The binder, a nanobody, covers a stretch of strands and adjoining loops on a Bdellovibrio lipoprotein containing a SmpA/OmlA domain. Tyrosines and other hydrophobic side chains share this surface with acidic and basic ones.

Target sequence: MLKTLSAVILSAGLTLSLPASADGFAATFKAKYLPKKLASVTPGKTTKAEVTKLLGKPLKTENKDTLLFYKTGSLDYDTTIEIKDGKVQSFYHRIPEGNVHLKDVQALLPEDAQKDESEVGHGEGTETQIEHDGVRLAVKNTKTSPIVSYFESAKP

Starting nanobody: EVQLQASGGGLVQPGGSLRLSCAASGIDLSDTFSSWYRQAPGKQREVVATIIGPFRSFYQDSVEGRFTISRDMAKNTVYLQMNSLKPEDTAVYFCNAGSFSDADADYWGQGTQVTVSS

All structures and binding effects here are computed rather than measured, and may be mistaken. Numbering runs sequentially along each chain, without an antibody scheme, and residues are the binder's unless marked as the target's. Each variant is built on the incumbent, the best design so far, and compared with it.

## Variant 1

Is complex formation favoured or disfavoured by F33Y with S101G?

Prediction: Disfavoured. In CDR1, Tyr33 keeps phenylalanine's packing against target Phe69 and Tyr77 and adds a hydrogen bond to target Lys60. CDR3 position 101 still only grazes the target, but neighbouring Phe100 loses its backbone hydrogen bond with target Tyr77. Glycine may loosen the loop, though neither replacement is tested alone.

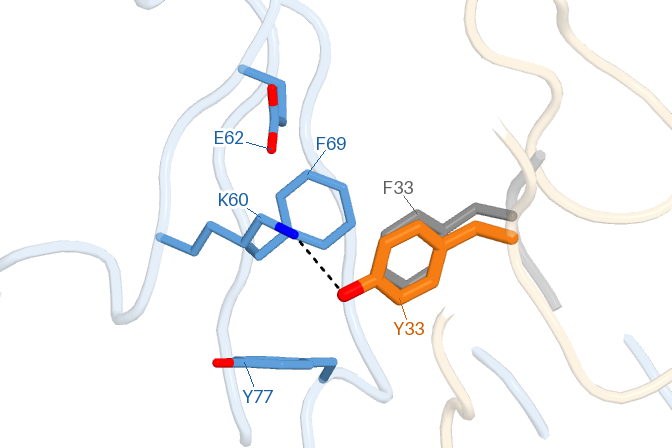
F33Y, with the old side chain gray, the new one orange, and target Lys60, Glu62, Phe69 and Tyr77 blue. Each close-up shows one of several predicted models, with close polar atoms joined by dashes; only those that persist from model to model count as bonds in the text.

## Variant 2

Is F100L with D102F an improvement over the incumbent?

Prediction: No, it is a step backward. Leu100 still rests against target Tyr77 and Arg94, but loses contact with target Tyr150 and backbone hydrogen bonds with target Asp76 and Tyr77. Phe102 removes a negative charge near target Asp76, which apparently cannot compensate.

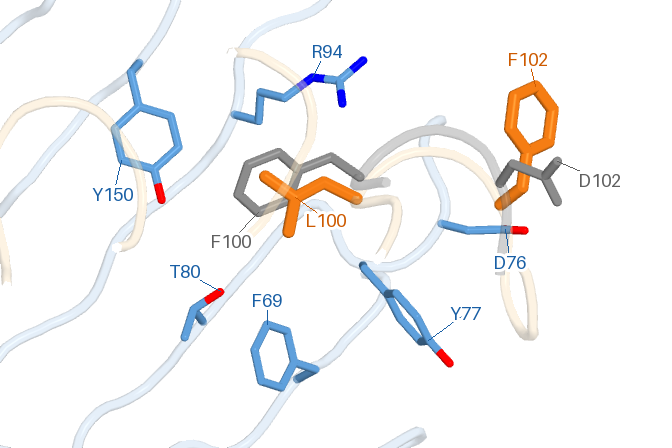
F100L and D102F with target Asp76, Tyr77, Arg94 and Tyr150.

## Variant 3

Is the D28E variant expected to bind better or worse than the incumbent?

Prediction: Neither, it is about the same. The longer CDR1 glutamate loses aspartate's salt bridge to target Lys140 and finds no lasting partner. That bridge may be dispensable, or offset by a new hydrogen bond from Thr50 to target Glu62.

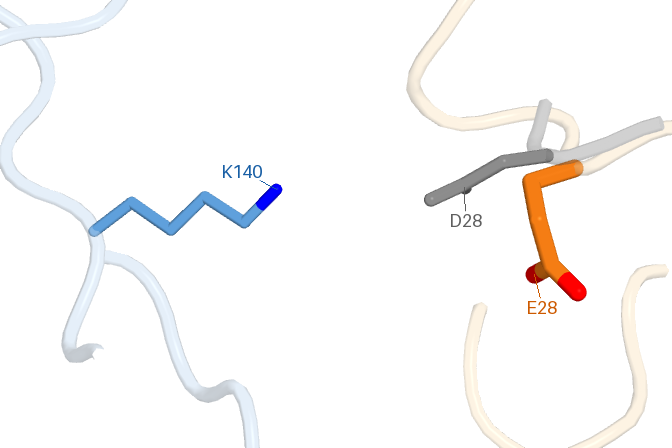
D28E with target Lys140.

## Variant 4

Is G53V with R56Y harmful or helpful?

Prediction: Neither, apparently. In CDR2, Val53 packs against target Tyr92 and Tyr150, where glycine made little contact. Tyr56 trades arginine's salt bridge to target Glu152 for packing and hydrogen bonds with target Thr80, Ser90 and Phe91. The binder shifts and Pro54 loses packing, so gains and losses may cancel.

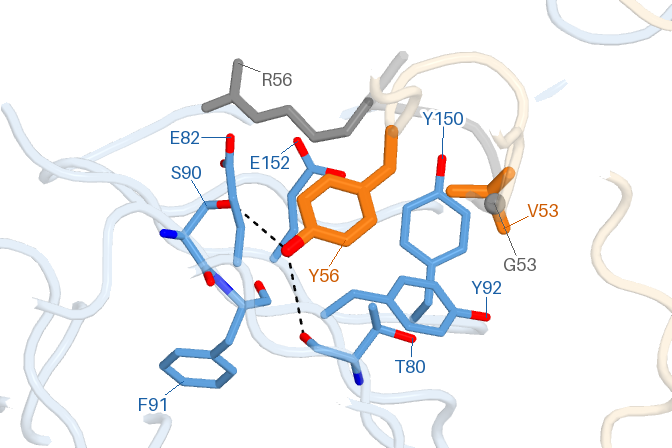
R56Y and G53V with target Thr80, Ser90, Phe91, Tyr92, Tyr150 and Glu152.

## Variant 5

How should G53N with P54A rank against the incumbent?

Prediction: Below it. Asn53 gains packing against target Tyr150, but Ala54 gives up proline's contacts with target Ala138 and Tyr150. The binder moves, and Phe55 leaves target Arg136 and Leu137. Proline's rigid ring may help shape CDR2.

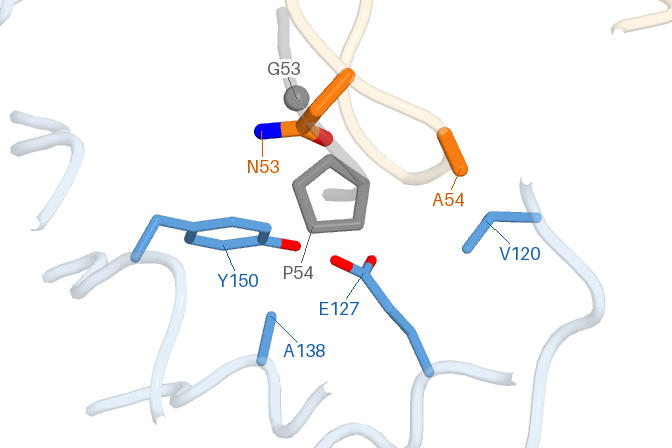
P54A and G53N with target Val120, Glu127, Ala138 and Tyr150.

## Variant 6

Do S99I and S101L favour or disfavour complex formation?

Prediction: They disfavour it. Ile99, like serine, only brushes target Tyr77, while Leu101 turns a glancing contact with target Leu75 into packing. These CDR3 contacts do not explain the decline.

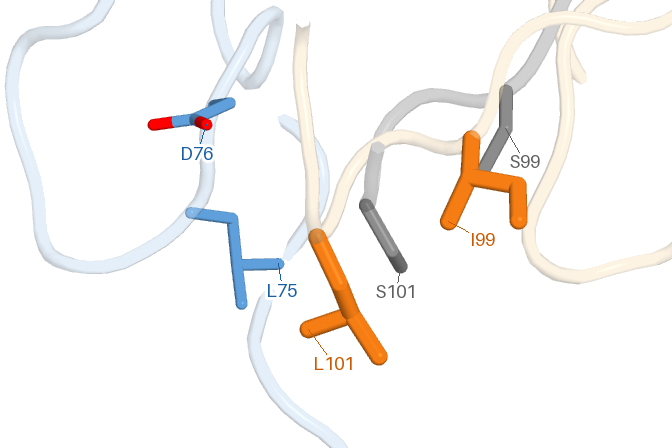
S101L and S99I with target Leu75 and Asp76.

## Variant 7

Does S30I improve on the incumbent?

Prediction: No, it is on par. In CDR1, Ile30 keeps the backbone hydrogen bond to target Tyr150 and adds packing there and against target Lys140. Two lost salt bridges, Asp28 to target Lys140 and Arg71 to target Glu127, may offset this.

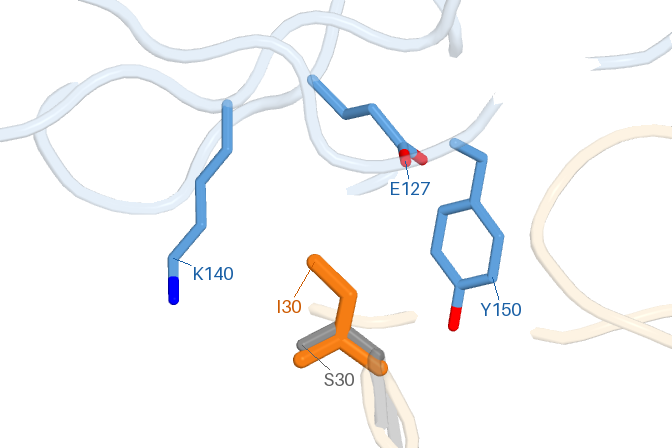
S30I with target Glu127, Lys140 and Tyr150.

## Variant 8

Should someone ordering the A103V variant expect better or worse binding?

Prediction: Worse; modelled binding drops. In CDR3, Val103 retains alanine's contacts with target Asp76 and Tyr77 and also reaches target Leu59. However, Asp28 and Arg71 lose their salt bridges and Pro54 leaves target Ala138, suggesting that added bulk disturbs the fit elsewhere.

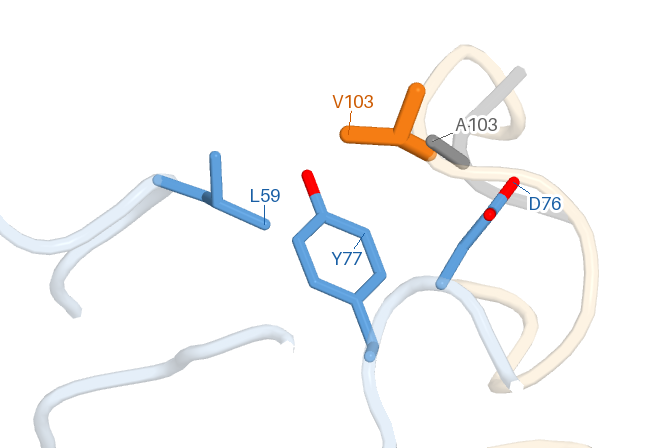
A103V with target Leu59, Asp76 and Tyr77.

## Variant 9

Is G53S with S101A harmful or helpful?

Prediction: Very helpful, apparently, and this variant becomes the incumbent. Both positions previously only skimmed the target. Ser53 now packs against target Tyr92 and Tyr150 and hydrogen-bonds to target Glu152, while Ala101 forms a backbone hydrogen bond with target Asp76. Small side chains may steady both loops, but their separate contributions are unknown.

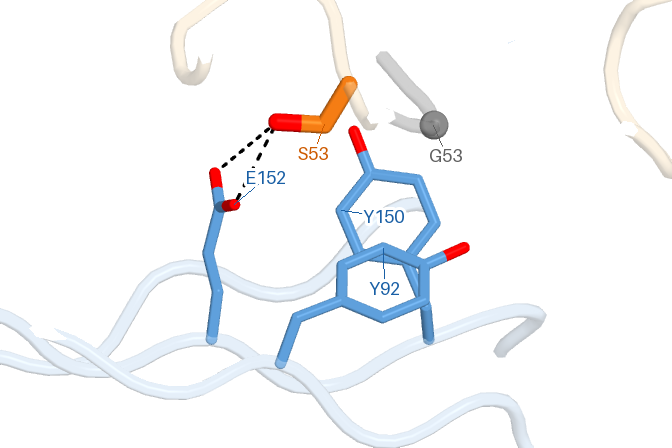
G53S with target Tyr92, Tyr150 and Glu152.

## Variant 10

Where does F100I rank against the incumbent?

Prediction: Above it, so the replacement is carried forward. Ile100 keeps the backbone hydrogen bonds with target Asp76 and Tyr77, stays against target Arg94, and exchanges packing against target Tyr92 for Tyr77. The binder shifts, and Ser30 gains a hydrogen bond to target Lys140. Isoleucine's branching near the backbone may suit this site, although the earlier leucine, paired with D102F, offers no clean comparison.

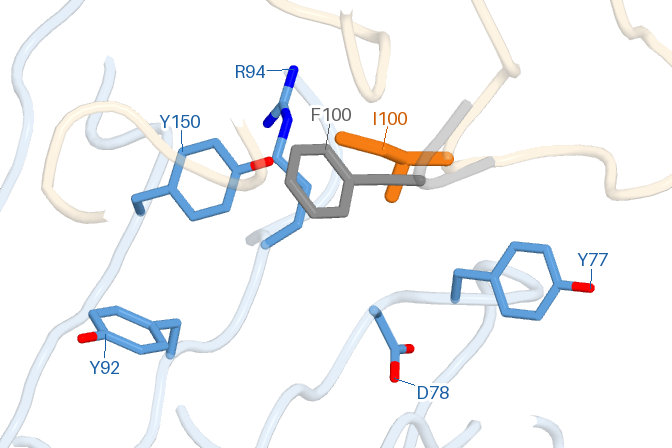
F100I with target Tyr77, Tyr92, Arg94 and Tyr150.

## Variant 11

Is complex formation favoured or disfavoured by S53D with Y59W?

Prediction: Strongly disfavoured. Asp53 keeps serine's packing and adds a hydrogen bond to target Tyr92, while Trp59, like tyrosine, hardly reaches target Asn63. Yet the binder moves, and CDR1 loses polar links to target Lys140 and Arg94. A new negative charge near target Glu152 could be responsible, as could tryptophan's bulk.

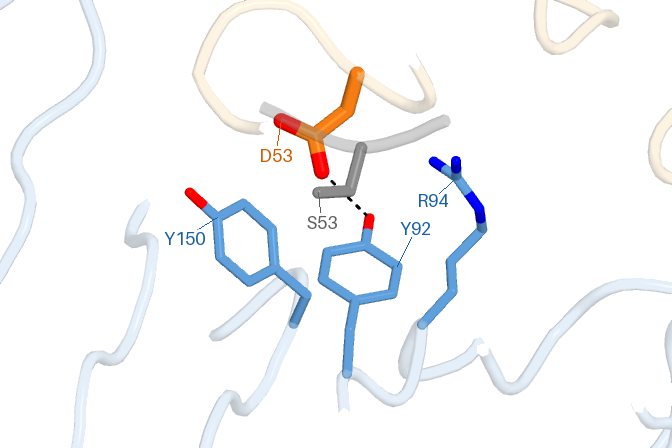
S53D with target Tyr92, Arg94 and Tyr150.

## Variant 12

Is F58Y with G98Q an improvement over the incumbent?

Prediction: Yes, and both replacements are kept. In CDR2, Tyr58 preserves the ring's packing against target Glu62, Asn63 and Leu67 and adds a hydrogen bond to that glutamate, presumably through its hydroxyl. In CDR3, Gln98 lies against target Tyr77, whereas glycine had no stable contact. Either replacement, or both, could supply the gain.

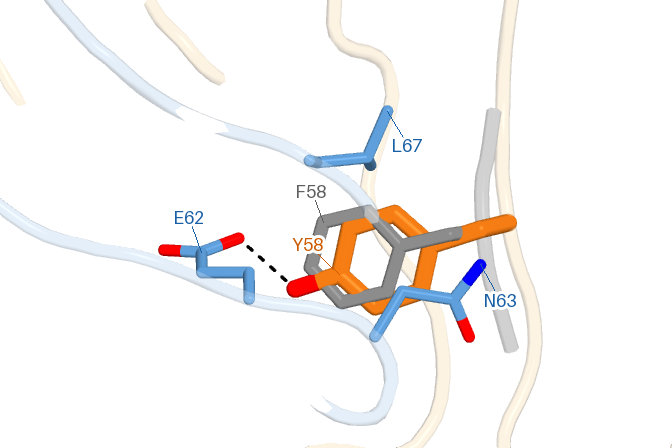
F58Y with target Glu62, Asn63 and Leu67.

## Variant 13

Is a variant with F55G and I100F expected to bind better or worse?

Prediction: Worse; computed binding falls. Gly55 loses the ring's broad contact with a patch including target Val120, Arg136 and Ala138. Phe100 keeps the backbone bonds but packs against target Tyr92 instead of Tyr77, and the binder shifts. Because I100F undoes an earlier gain, the cost of F55G itself is uncertain.

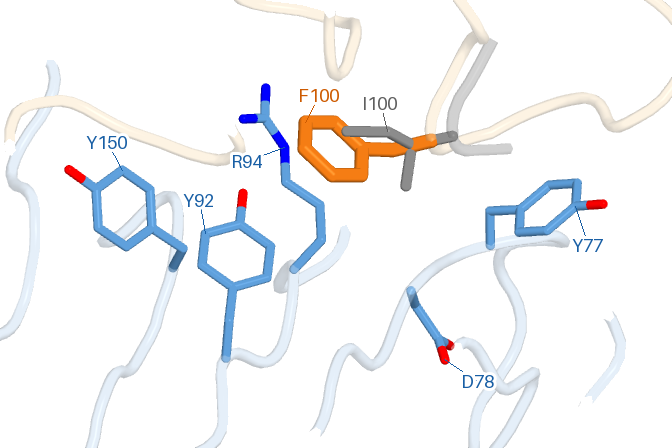
I100F with target Tyr77, Tyr92, Arg94 and Tyr150.

## Variant 14

Is P54I with Y58D harmful or helpful?

Prediction: Very harmful, apparently. Ile54 extends proline's packing but loses the backbone hydrogen bond with target Gly121. Asp58 loses tyrosine's packing and its hydrogen bond to target Glu62. Swapping a ring for an acid near that glutamate plausibly contributes to the decline.

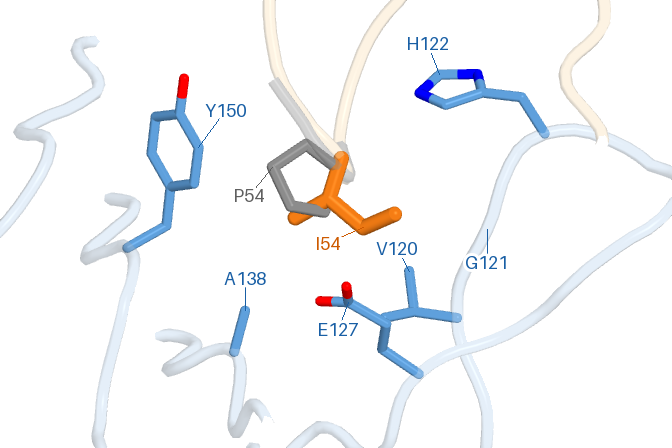
P54I with target Val120, Gly121, His122, Glu127, Ala138 and Tyr150.

## Variant 15

How should I100F with A101S rank against the incumbent?

Prediction: Far below it. Phe100 keeps the backbone bonds but packs against target Tyr150 instead of Tyr77. Ser101 loses alanine's packing against target Leu75 and its backbone hydrogen bond with target Asp76. Since I100F costs less when paired with F55G, alanine's small, nonpolar side chain probably matters in its own right.

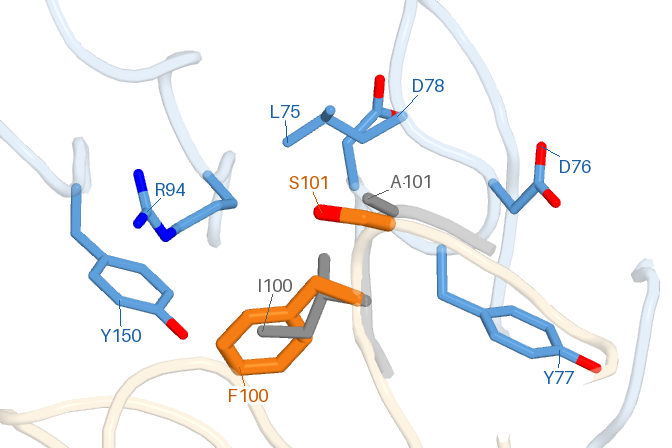
I100F and A101S with target Leu75, Asp76, Tyr77, Arg94 and Tyr150.

## What the predictions favour

The best design is variant 12, which carries G53S, F58Y, G98Q, F100I and S101A. It is predicted to bind far better than the starting nanobody, with a confidently modelled interface.

Final sequence: EVQLQASGGGLVQPGGSLRLSCAASGIDLSDTFSSWYRQAPGKQREVVATIISPFRSYYQDSVEGRFTISRDMAKNTVYLQMNSLKPEDTAVYFCNAQSIADADADYWGQGTQVTVSS

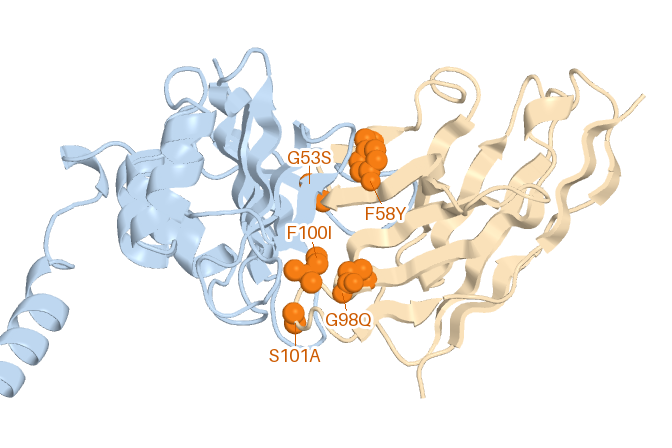
The final complex, with the target pale blue, the binder pale orange and the side chains that differ from the start as orange spheres.

The predictions favour a CDR3 whose backbone pairs with target Asp76 and Tyr77, with isoleucine at 100 and small alanines at 101 and 103. Gln98 and CDR1's Phe33 also pack against target Tyr77. Only F100I shows its benefit as a single replacement.

In CDR2, they favour a small, uncharged serine at 53, proline at 54, an aromatic ring at 55 beside target Ala138, and tyrosine at 58 for both packing and hydrogen bonding with target Glu62. CDR1's Asp28 and Asp31 supply acids for the basic patch of target Lys140 and Arg94, although positions 28 and 30 tolerate some change.

The models argue against extra bulk at 103 and, on the less certain evidence of paired replacements, against acids at 53 or 58, removing the rings at 54 or 55, and glycine, serine or leucine at 101. Added local contact is a poor guide by itself, because it often comes with losses elsewhere in the interface.